# Designing an antibody against an AlpA family regulator

Our target was an AlpA family transcriptional regulator from Planctomycetota, or possibly one domain of it. The site centered on two helices and the short loop joining them, with a patch of methionine, tryptophan and cysteine alongside.

Target sequence: MAETLSPLMIDASEAARLIGVSKATWARMDSAGKVPAPVRLSAGCIRWRFAELSAWCAVGCPSRVEWEAANEQGGPPR

Starting antibody Fv: VH: QVQLQQSGPELVRPGVSVKISCKGSGHTSTSIAAHWVRQSHVKSLEWIGVILLNMDFTNYNQRFKGKATMTVDKSSSTAYLELARLTSEDSAIYYCSRNNILTGGLLEYWGQGTTLTVSS VL: DIMLTQSPLSLPVSLGDQASISCRSSQGLVDSYGNTYLEWYLQKPGQSPKLLIYKASNRASGVPDRFSGSGSGTDFILKISRVEAEDLGVYYCFQTYDDQLTFGGGTKLEIK

Structure prediction before any mutation:
Amino acid sequence: MAETLSPLMIDASEAARLIGVSKATWARMDSAGKVPAPVRLSAGCIRWRFAELSAWCAVGCPSRVEWEAANEQGGPPR
Amino acid sequence: QVQLQQSGPELVRPGVSVKISCKGSGHTSTSIAAHWVRQSHVKSLEWIGVILLNMDFTNYNQRFKGKATMTVDKSSSTAYLELARLTSEDSAIYYCSRNNILTGGLLEYWGQGTTLTVSS
Amino acid sequence: DIMLTQSPLSLPVSLGDQASISCRSSQGLVDSYGNTYLEWYLQKPGQSPKLLIYKASNRASGVPDRFSGSGSGTDFILKISRVEAEDLGVYYCFQTYDDQLTFGGGTKLEIK
């Protein structure tokens, strides 16, 4: 039996699954600024920080603008 | 583990509305999205839509826009599906389902189903 | 909408047989990163559907290893290596690629 660990970075497929929406729905939410901004690890490799998505969910899923404003103090650079 | 309990069967006349409930219990913090799915007489599953429990977001199957309205009461972990202007074609079993953020696909937990019969 | 076509519609088997169920999508269900957006569900008689497979090939928790999913792009297969009585029911594929989520029409696994 393999242990399941939460990876530090997750792709769009796992982010959509985490929230419970389809790929296209996640993409629309991302482009509309309804979810935290992704990071680019390399060309063609876009990820979300699992800890960031978890914290974002815990405070009620604010818009990207609201999320980034709330995290200005001490938030990591993008 | 999340358990989903749906409201009981409905027998209604054409033209009225009905509101089906789906109450979550157990570890409800592990699910964020509530999905609605119906199963008609021909045993075809149809996705109706998704509503997020934690934010103001819905996405409807285009065929159910104007027919279905999804709402949630986050404090009781209850999702609702309202169906308007009912016809006999709306007679089906209606399921709620939720994701699990830890495992699985989009429809991990399922309610027991609510049978809706629209008779003339 | 993405159409999912399942075959066969009915699959009669003897207990212990291998079974294969096909799902064909009208368009690709894989993104540019290689992620596949197909799930399999079993609905046993009188019950709600139950998740078996997600991302085309990942077994959900508690699903026996006699179930395996494969395929990518537009063609997907669910295999049951040794059919048991508890496996009987209707199998549905489900795509999570598009914002209009759709099920296949179902494949009934039944005793011959």

Residues were numbered sequentially along each chain. Every structure and every change in binding came from prediction rather than measurement.

## Light-chain K55R

We began with K55R in CDR-L2, where light-chain Lys55 hydrogen-bonded to the target's Ser13 and formed a salt bridge with Glu14. On evaluation, this design was predicted to bind more weakly than the starting antibody. Arginine kept the salt bridge but lost the hydrogen bond, suggesting that side-chain shape mattered as well as charge.

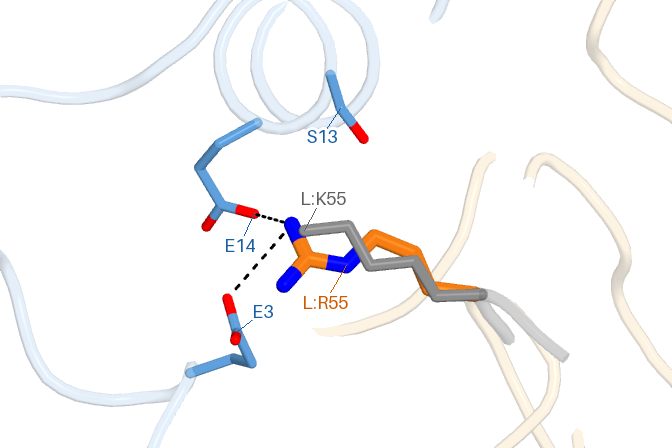
Light-chain K55R, with the old side chain in gray, the new one in orange, and target Glu3, Ser13 and Glu14 in blue. Throughout, dashed lines are the polar contacts of just the one model drawn; the discussion ignores those that don't recur across predictions.

## Light-chain T96F and L101Y

In CDR-L3, light-chain Thr96 shared a backbone hydrogen bond with target Lys23, and Leu101 rested against target Ser22. I'd call T96F with L101Y a heavy loser for predicted binding. The complex could not be modelled reliably, so crowding by the aromatic rings was only a guess.

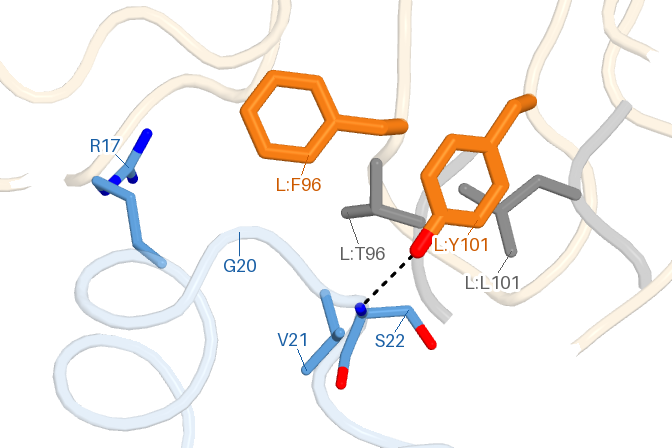
Light-chain T96F and L101Y, with target Arg17, Gly20, Val21 and Ser22.

## Heavy-chain N54D and F57Y

In CDR-H2, heavy-chain Asn54 touched target Cys61, while Phe57 lay against target Thr25 and Met29. For the N54D and F57Y design, predicted affinity declined. The aspartate touched Gly60 and Cys61, but the tyrosine lost Met29, and heavy-chain Asn59 lost its hydrogen bond to Thr25. Added polarity may have suited this largely nonpolar patch poorly, though neither substitution was tried alone.

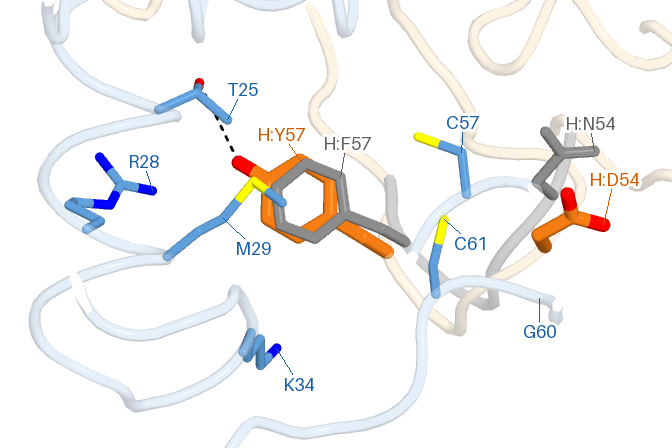
Heavy-chain N54D and F57Y, with target residues including Thr25, Met29, Gly60 and Cys61.

## Light-chain D99E

Light-chain Asp99 formed a salt bridge from CDR-L3 to target Arg28. The D99E substitution lengthened it by one carbon, and the predicted outcome for binding was an improvement. Glutamate kept the bridge and also nestled against target Ala24, Thr25 and Arg28, while heavy-chain Phe57 gained contact with Arg28. The extra reach probably let it lie along the helix while still pairing its charge. This became the best design so far.

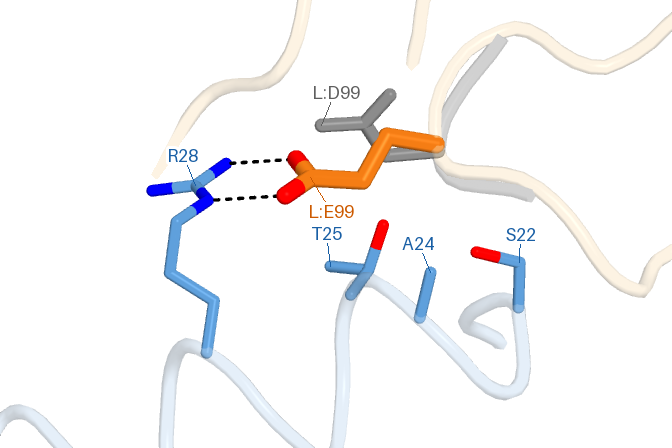
Light-chain D99E, with target Ser22, Ala24, Thr25 and Arg28.

## Heavy-chain F57K

Heavy-chain Phe57 now covered target Thr25, Arg28, Met29 and Lys34. When F57K was evaluated, it was predicted to bind more weakly than the best design so far. Lysine only grazed Met29, and heavy-chain Leu52 shifted from target Ile19 to Met29. Trading a broad ring for a positive charge near Arg28 and Lys34 likely cost packing and added repulsion.

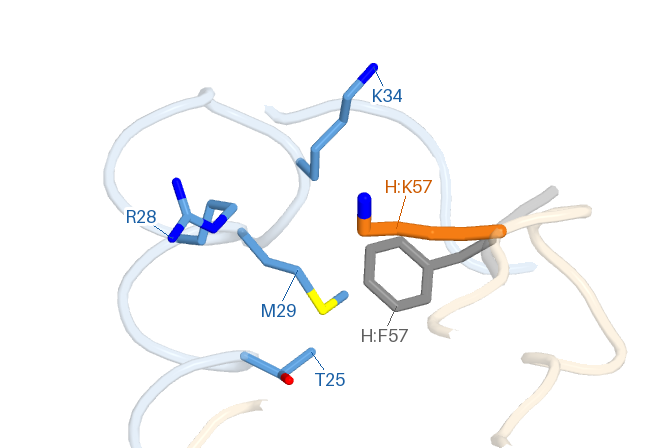
Heavy-chain F57K, with target Thr25, Arg28, Met29 and Lys34.

## Heavy-chain I32L and light-chain Q100I

Heavy-chain Ile32, in CDR-H1, leaned on target Ile19; light-chain Gln100, in CDR-L3, had no consistent target partner. I'd call I32L with Q100I a winner for predicted binding, and both were carried forward.

The leucine still touched Ile19, and the new isoleucine found no lasting target contact. Elsewhere, heavy-chain Leu52 reached target Met29, and light-chain Glu99 exchanged its packing against Thr25 for a hydrogen bond. The benefit may have come from the loops settling differently, since direct contacts did not explain it.

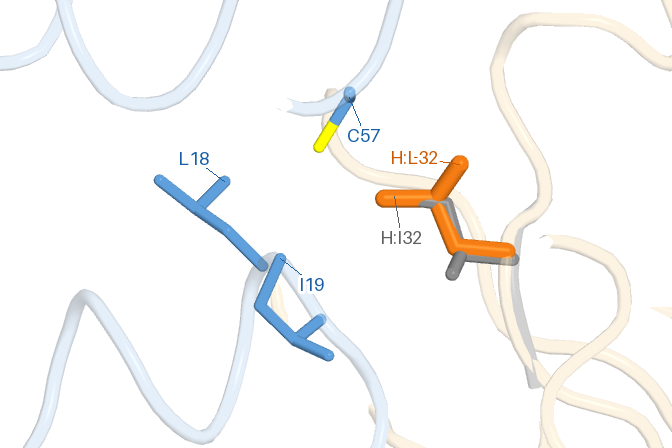
Heavy-chain I32L, with target Leu18, Ile19 and Cys57.

## Light-chain Y54E

Light-chain Tyr54, a framework residue, just brushed target Arg17. For the Y54E design, predicted affinity held steady, and the substitution was not kept. Glutamate also only brushed Arg17, apparently too peripheral to turn opposite charges into a salt bridge.

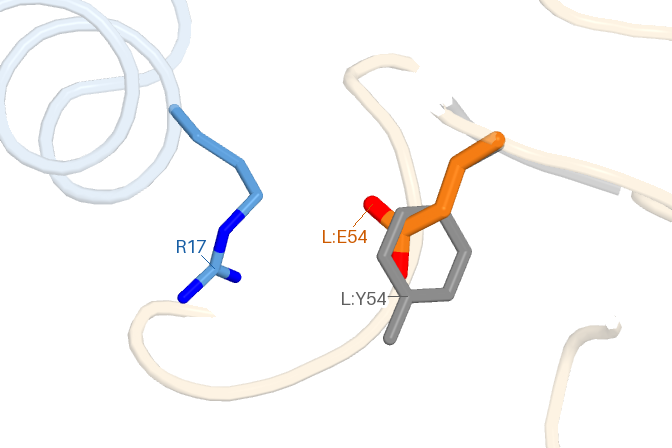
Light-chain Y54E, with target Arg17.

## Heavy-chain L106R

Heavy-chain Leu106, in CDR-H3, sat against Gly20 and Val21 in the target's connecting loop. The L106R substitution was made, and the predicted outcome for binding was a steep decline. No dependable bound structure emerged. A long, charged side chain was probably hard to accommodate where leucine had made a close nonpolar contact.

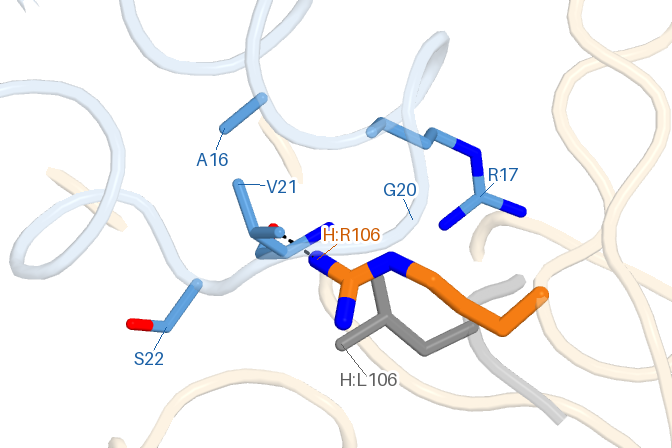
Heavy-chain L106R, with target residues including Arg17, Gly20 and Val21.

## Light-chain Y33D and N35D

In CDR-L1, light-chain Tyr33 hydrogen-bonded to the backbone of target Gly44, while Asn35 bonded to target Asp11 and touched Ser13. Evaluated together, Y33D and N35D gave weaker predicted binding than the best design so far.

Light-chain Asp33 and Asp31 both gained salt bridges to target Lys23, but the bonds to Gly44 and Asp11 disappeared, as did the bond from heavy-chain Asn99 to target Leu18. Charged aspartate side chains cannot donate hydrogen bonds, and the new bridges apparently did not repay those losses.

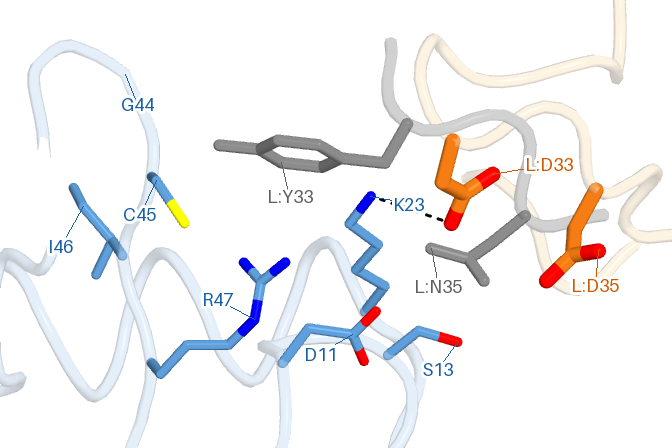
Light-chain Y33D and N35D, with target residues including Asp11, Ser13, Lys23 and Gly44.

## Heavy-chain L32F and light-chain Y37R

Heavy-chain Leu32 touched target Ile19, and light-chain Tyr37, in CDR-L1, lay against target Ser13 and Lys23. I'd call L32F with Y37R a loser for predicted binding, by a wide margin. The antibody's placement was too uncertain to read contacts. Extra bulk beside Ile19, positive charge beside Lys23, or both could have been responsible.

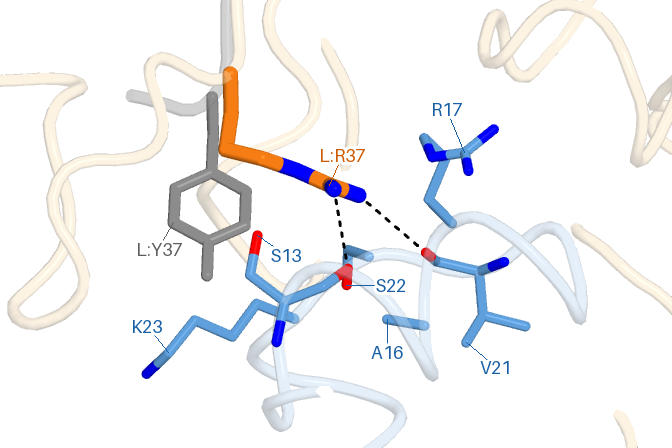
Light-chain Y37R, with target residues including Ser13, Ala16 and Lys23.

## Light-chain Y37F and Y97R

Light-chain Tyr37 and Tyr97 both pressed against target Lys23, and Tyr97, in CDR-L3, also shared a backbone hydrogen bond with target Ala24. For the Y37F and Y97R design, computed affinity declined.

Phenylalanine preserved the contacts with Ser13 and Lys23. Arginine kept the backbone bond but let go of Lys23, which gained a salt bridge with light-chain Asp31. Losing a ring against the lysine's hydrocarbon stem seemed the likelier cause, though the missing hydroxyl at position 37 could also have mattered.

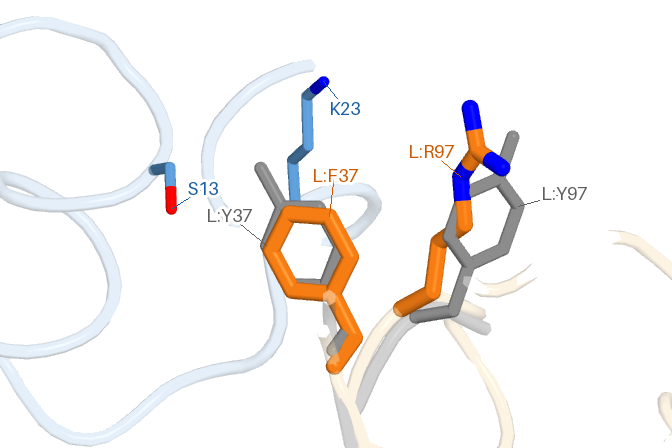
Light-chain Y37F and Y97R, with target Ser13 and Lys23.

## Heavy-chain N99S and light-chain D98N

Heavy-chain Asn99, in CDR-H3, hydrogen-bonded to the backbone of target Leu18 and touched Gly20. Light-chain Asp98, in CDR-L3, bonded through its own backbone to target Ser22. With N99S and D98N in place, the predicted outcome for binding was a large decline. The Ser22 bond survived, but the new serine only skimmed target Ile19 and Gly20. It was probably too short to reach Leu18, although removing the light-chain charge may have contributed.

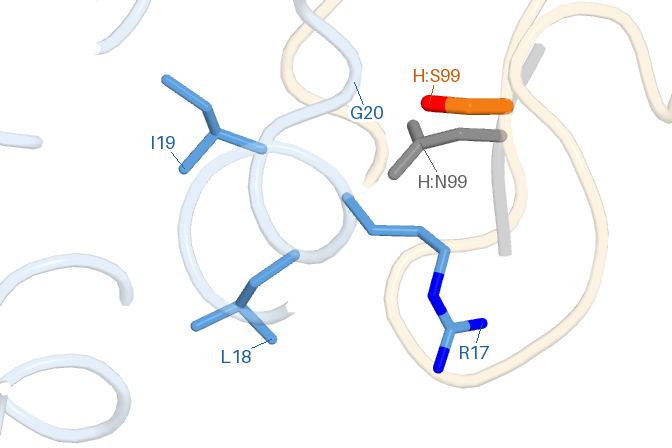
Heavy-chain N99S, with target Arg17, Leu18, Ile19 and Gly20.

## Light-chain Y37K

Here Y37K alone replaced the light-chain ring lying against target Ser13 and Lys23. On evaluation, this design was predicted to bind far more weakly than the best design so far.

The new lysine hydrogen-bonded to Ser13 but no longer contacted Lys23. Its neighbors found some new contacts, yet light-chain Tyr33, Asn35 and Thr96 lost their bonds to target Gly44, Asp11 and Lys23, respectively. I took this to suggest that the tyrosine helped seat both CDR-L1 and CDR-L3.

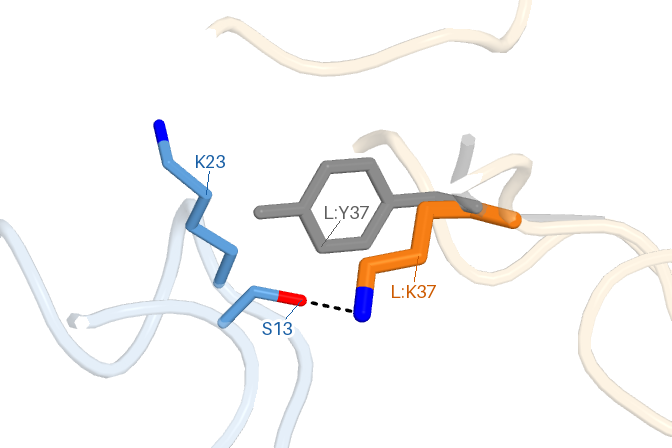
Light-chain Y37K, with target Ser13 and Lys23.

## Heavy-chain G104Q and light-chain K55Y

Heavy-chain Gly104, in CDR-H3, bonded through its backbone to target Arg17, and light-chain Lys55 paired with target Glu14. I'd call G104Q with K55Y a big loser for modelled binding.

Glutamine made no lasting target contact, and tyrosine traded the salt bridge for a hydrogen bond to Ser13. Heavy-chain Asn99 also moved from target Leu18 and Gly20 to the Arg17 backbone. Losing either glycine's backbone freedom or lysine's charge could have explained the drop.

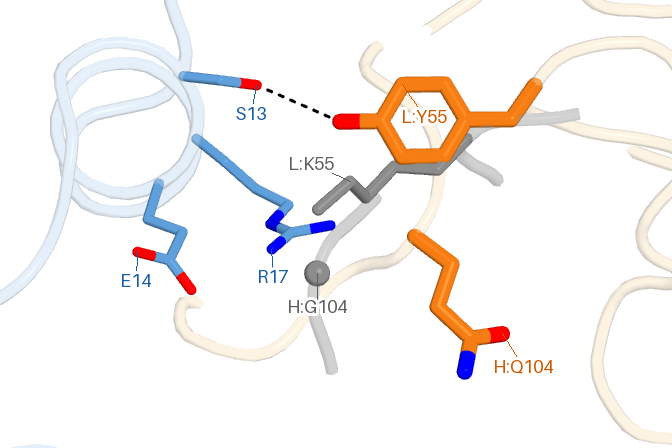
Heavy-chain G104Q and light-chain K55Y, with target Ser13, Glu14 and Arg17.

## Heavy-chain M55I and G105W

Heavy-chain Met55, in CDR-H2, nestled among target Met29, Lys34, Trp56 and Cys61, while Gly105, in CDR-H3, had no regular target partner. For the M55I and G105W design, predicted affinity fell sharply. Without a trustworthy complex, the cause stayed open: branched isoleucine may have lacked methionine's reach, or tryptophan may have distorted the loop.

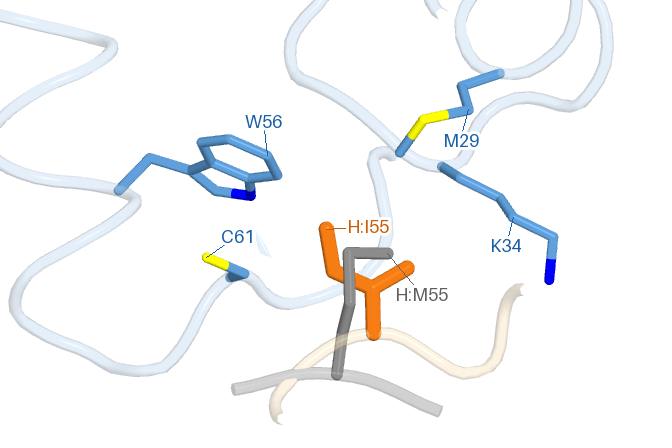
Heavy-chain M55I, with target Met29, Lys34, Trp56 and Cys61.

## Heavy-chain N54L and N100S

Heavy-chain Asn54 touched target Cys61, and Asn100, in CDR-H3, made no persistent target contact. The N54L and N100S substitutions were made, and the predicted outcome for binding was an improvement. Both were kept.

Leucine reached target Cys57 as well as Cys61. The serine's backbone hydrogen-bonded to target Arg17, and heavy-chain Asn99 added a bond to that arginine's backbone. Better nonpolar packing, a better-seated CDR-H3, or both may have supplied the gain.

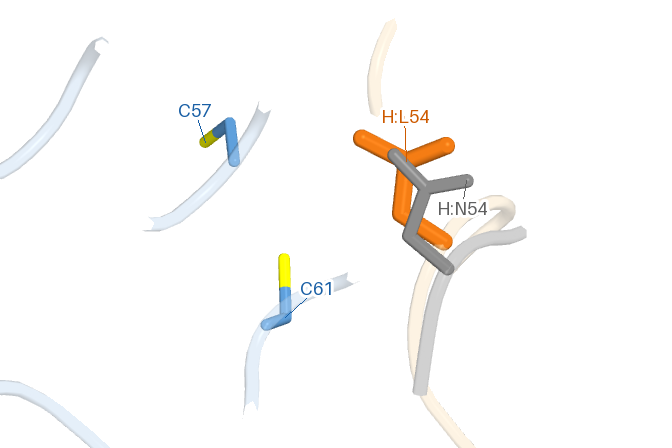
Heavy-chain N54L, with target Cys57 and Cys61.

## The substitutions together

The best design overall carried heavy-chain I32L, N54L and N100S with light-chain D99E and Q100I. It was predicted to bind far better than the starting antibody, and its interface was modelled with confidence.

Final sequence: VH: QVQLQQSGPELVRPGVSVKISCKGSGHTSTSLAAHWVRQSHVKSLEWIGVILLLMDFTNYNQRFKGKATMTVDKSSSTAYLELARLTSEDSAIYYCSRNSILTGGLLEYWGQGTTLTVSS VL: DIMLTQSPLSLPVSLGDQASISCRSSQGLVDSYGNTYLEWYLQKPGQSPKLLIYKASNRASGVPDRFSGSGSGTDFILKISRVEAEDLGVYYCFQTYDEILTFGGGTKLEIK

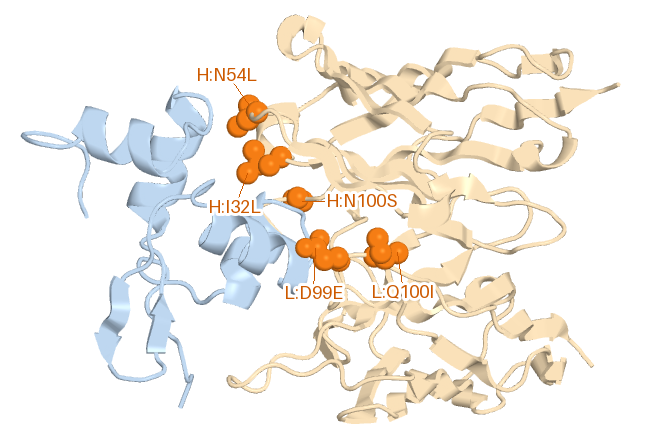
The whole final complex, with the target in pale blue, the antibody in pale orange, and side chains that differed from the start as orange spheres.

So what did this target want? At the center, the predictions favored heavy-chain Leu106 against target Gly20 and Val21, and heavy-chain Asn99 bonding to the backbone of target Arg17 and Leu18. Designs that charged the leucine, shortened the asparagine or enlarged the nearby CDR-H3 glycines fared much worse, though only L106R was tried alone.

Across target Ile19, Met29 and the cysteine patch, they favored nonpolar heavy-chain residues: leucines at 32 and 54, methionine at 55 and phenylalanine at 57. Much of that evidence came from paired substitutions.

On the light chain, they favored glutamate at 99 for target Arg28, lysine at 55 for target Glu14, hydrogen-bond donors at 33 and 35, and tyrosines at 37 and 97 against target Lys23. Above all, the predictions argued against putting a charge where a ring or a leucine already lay snugly against the target.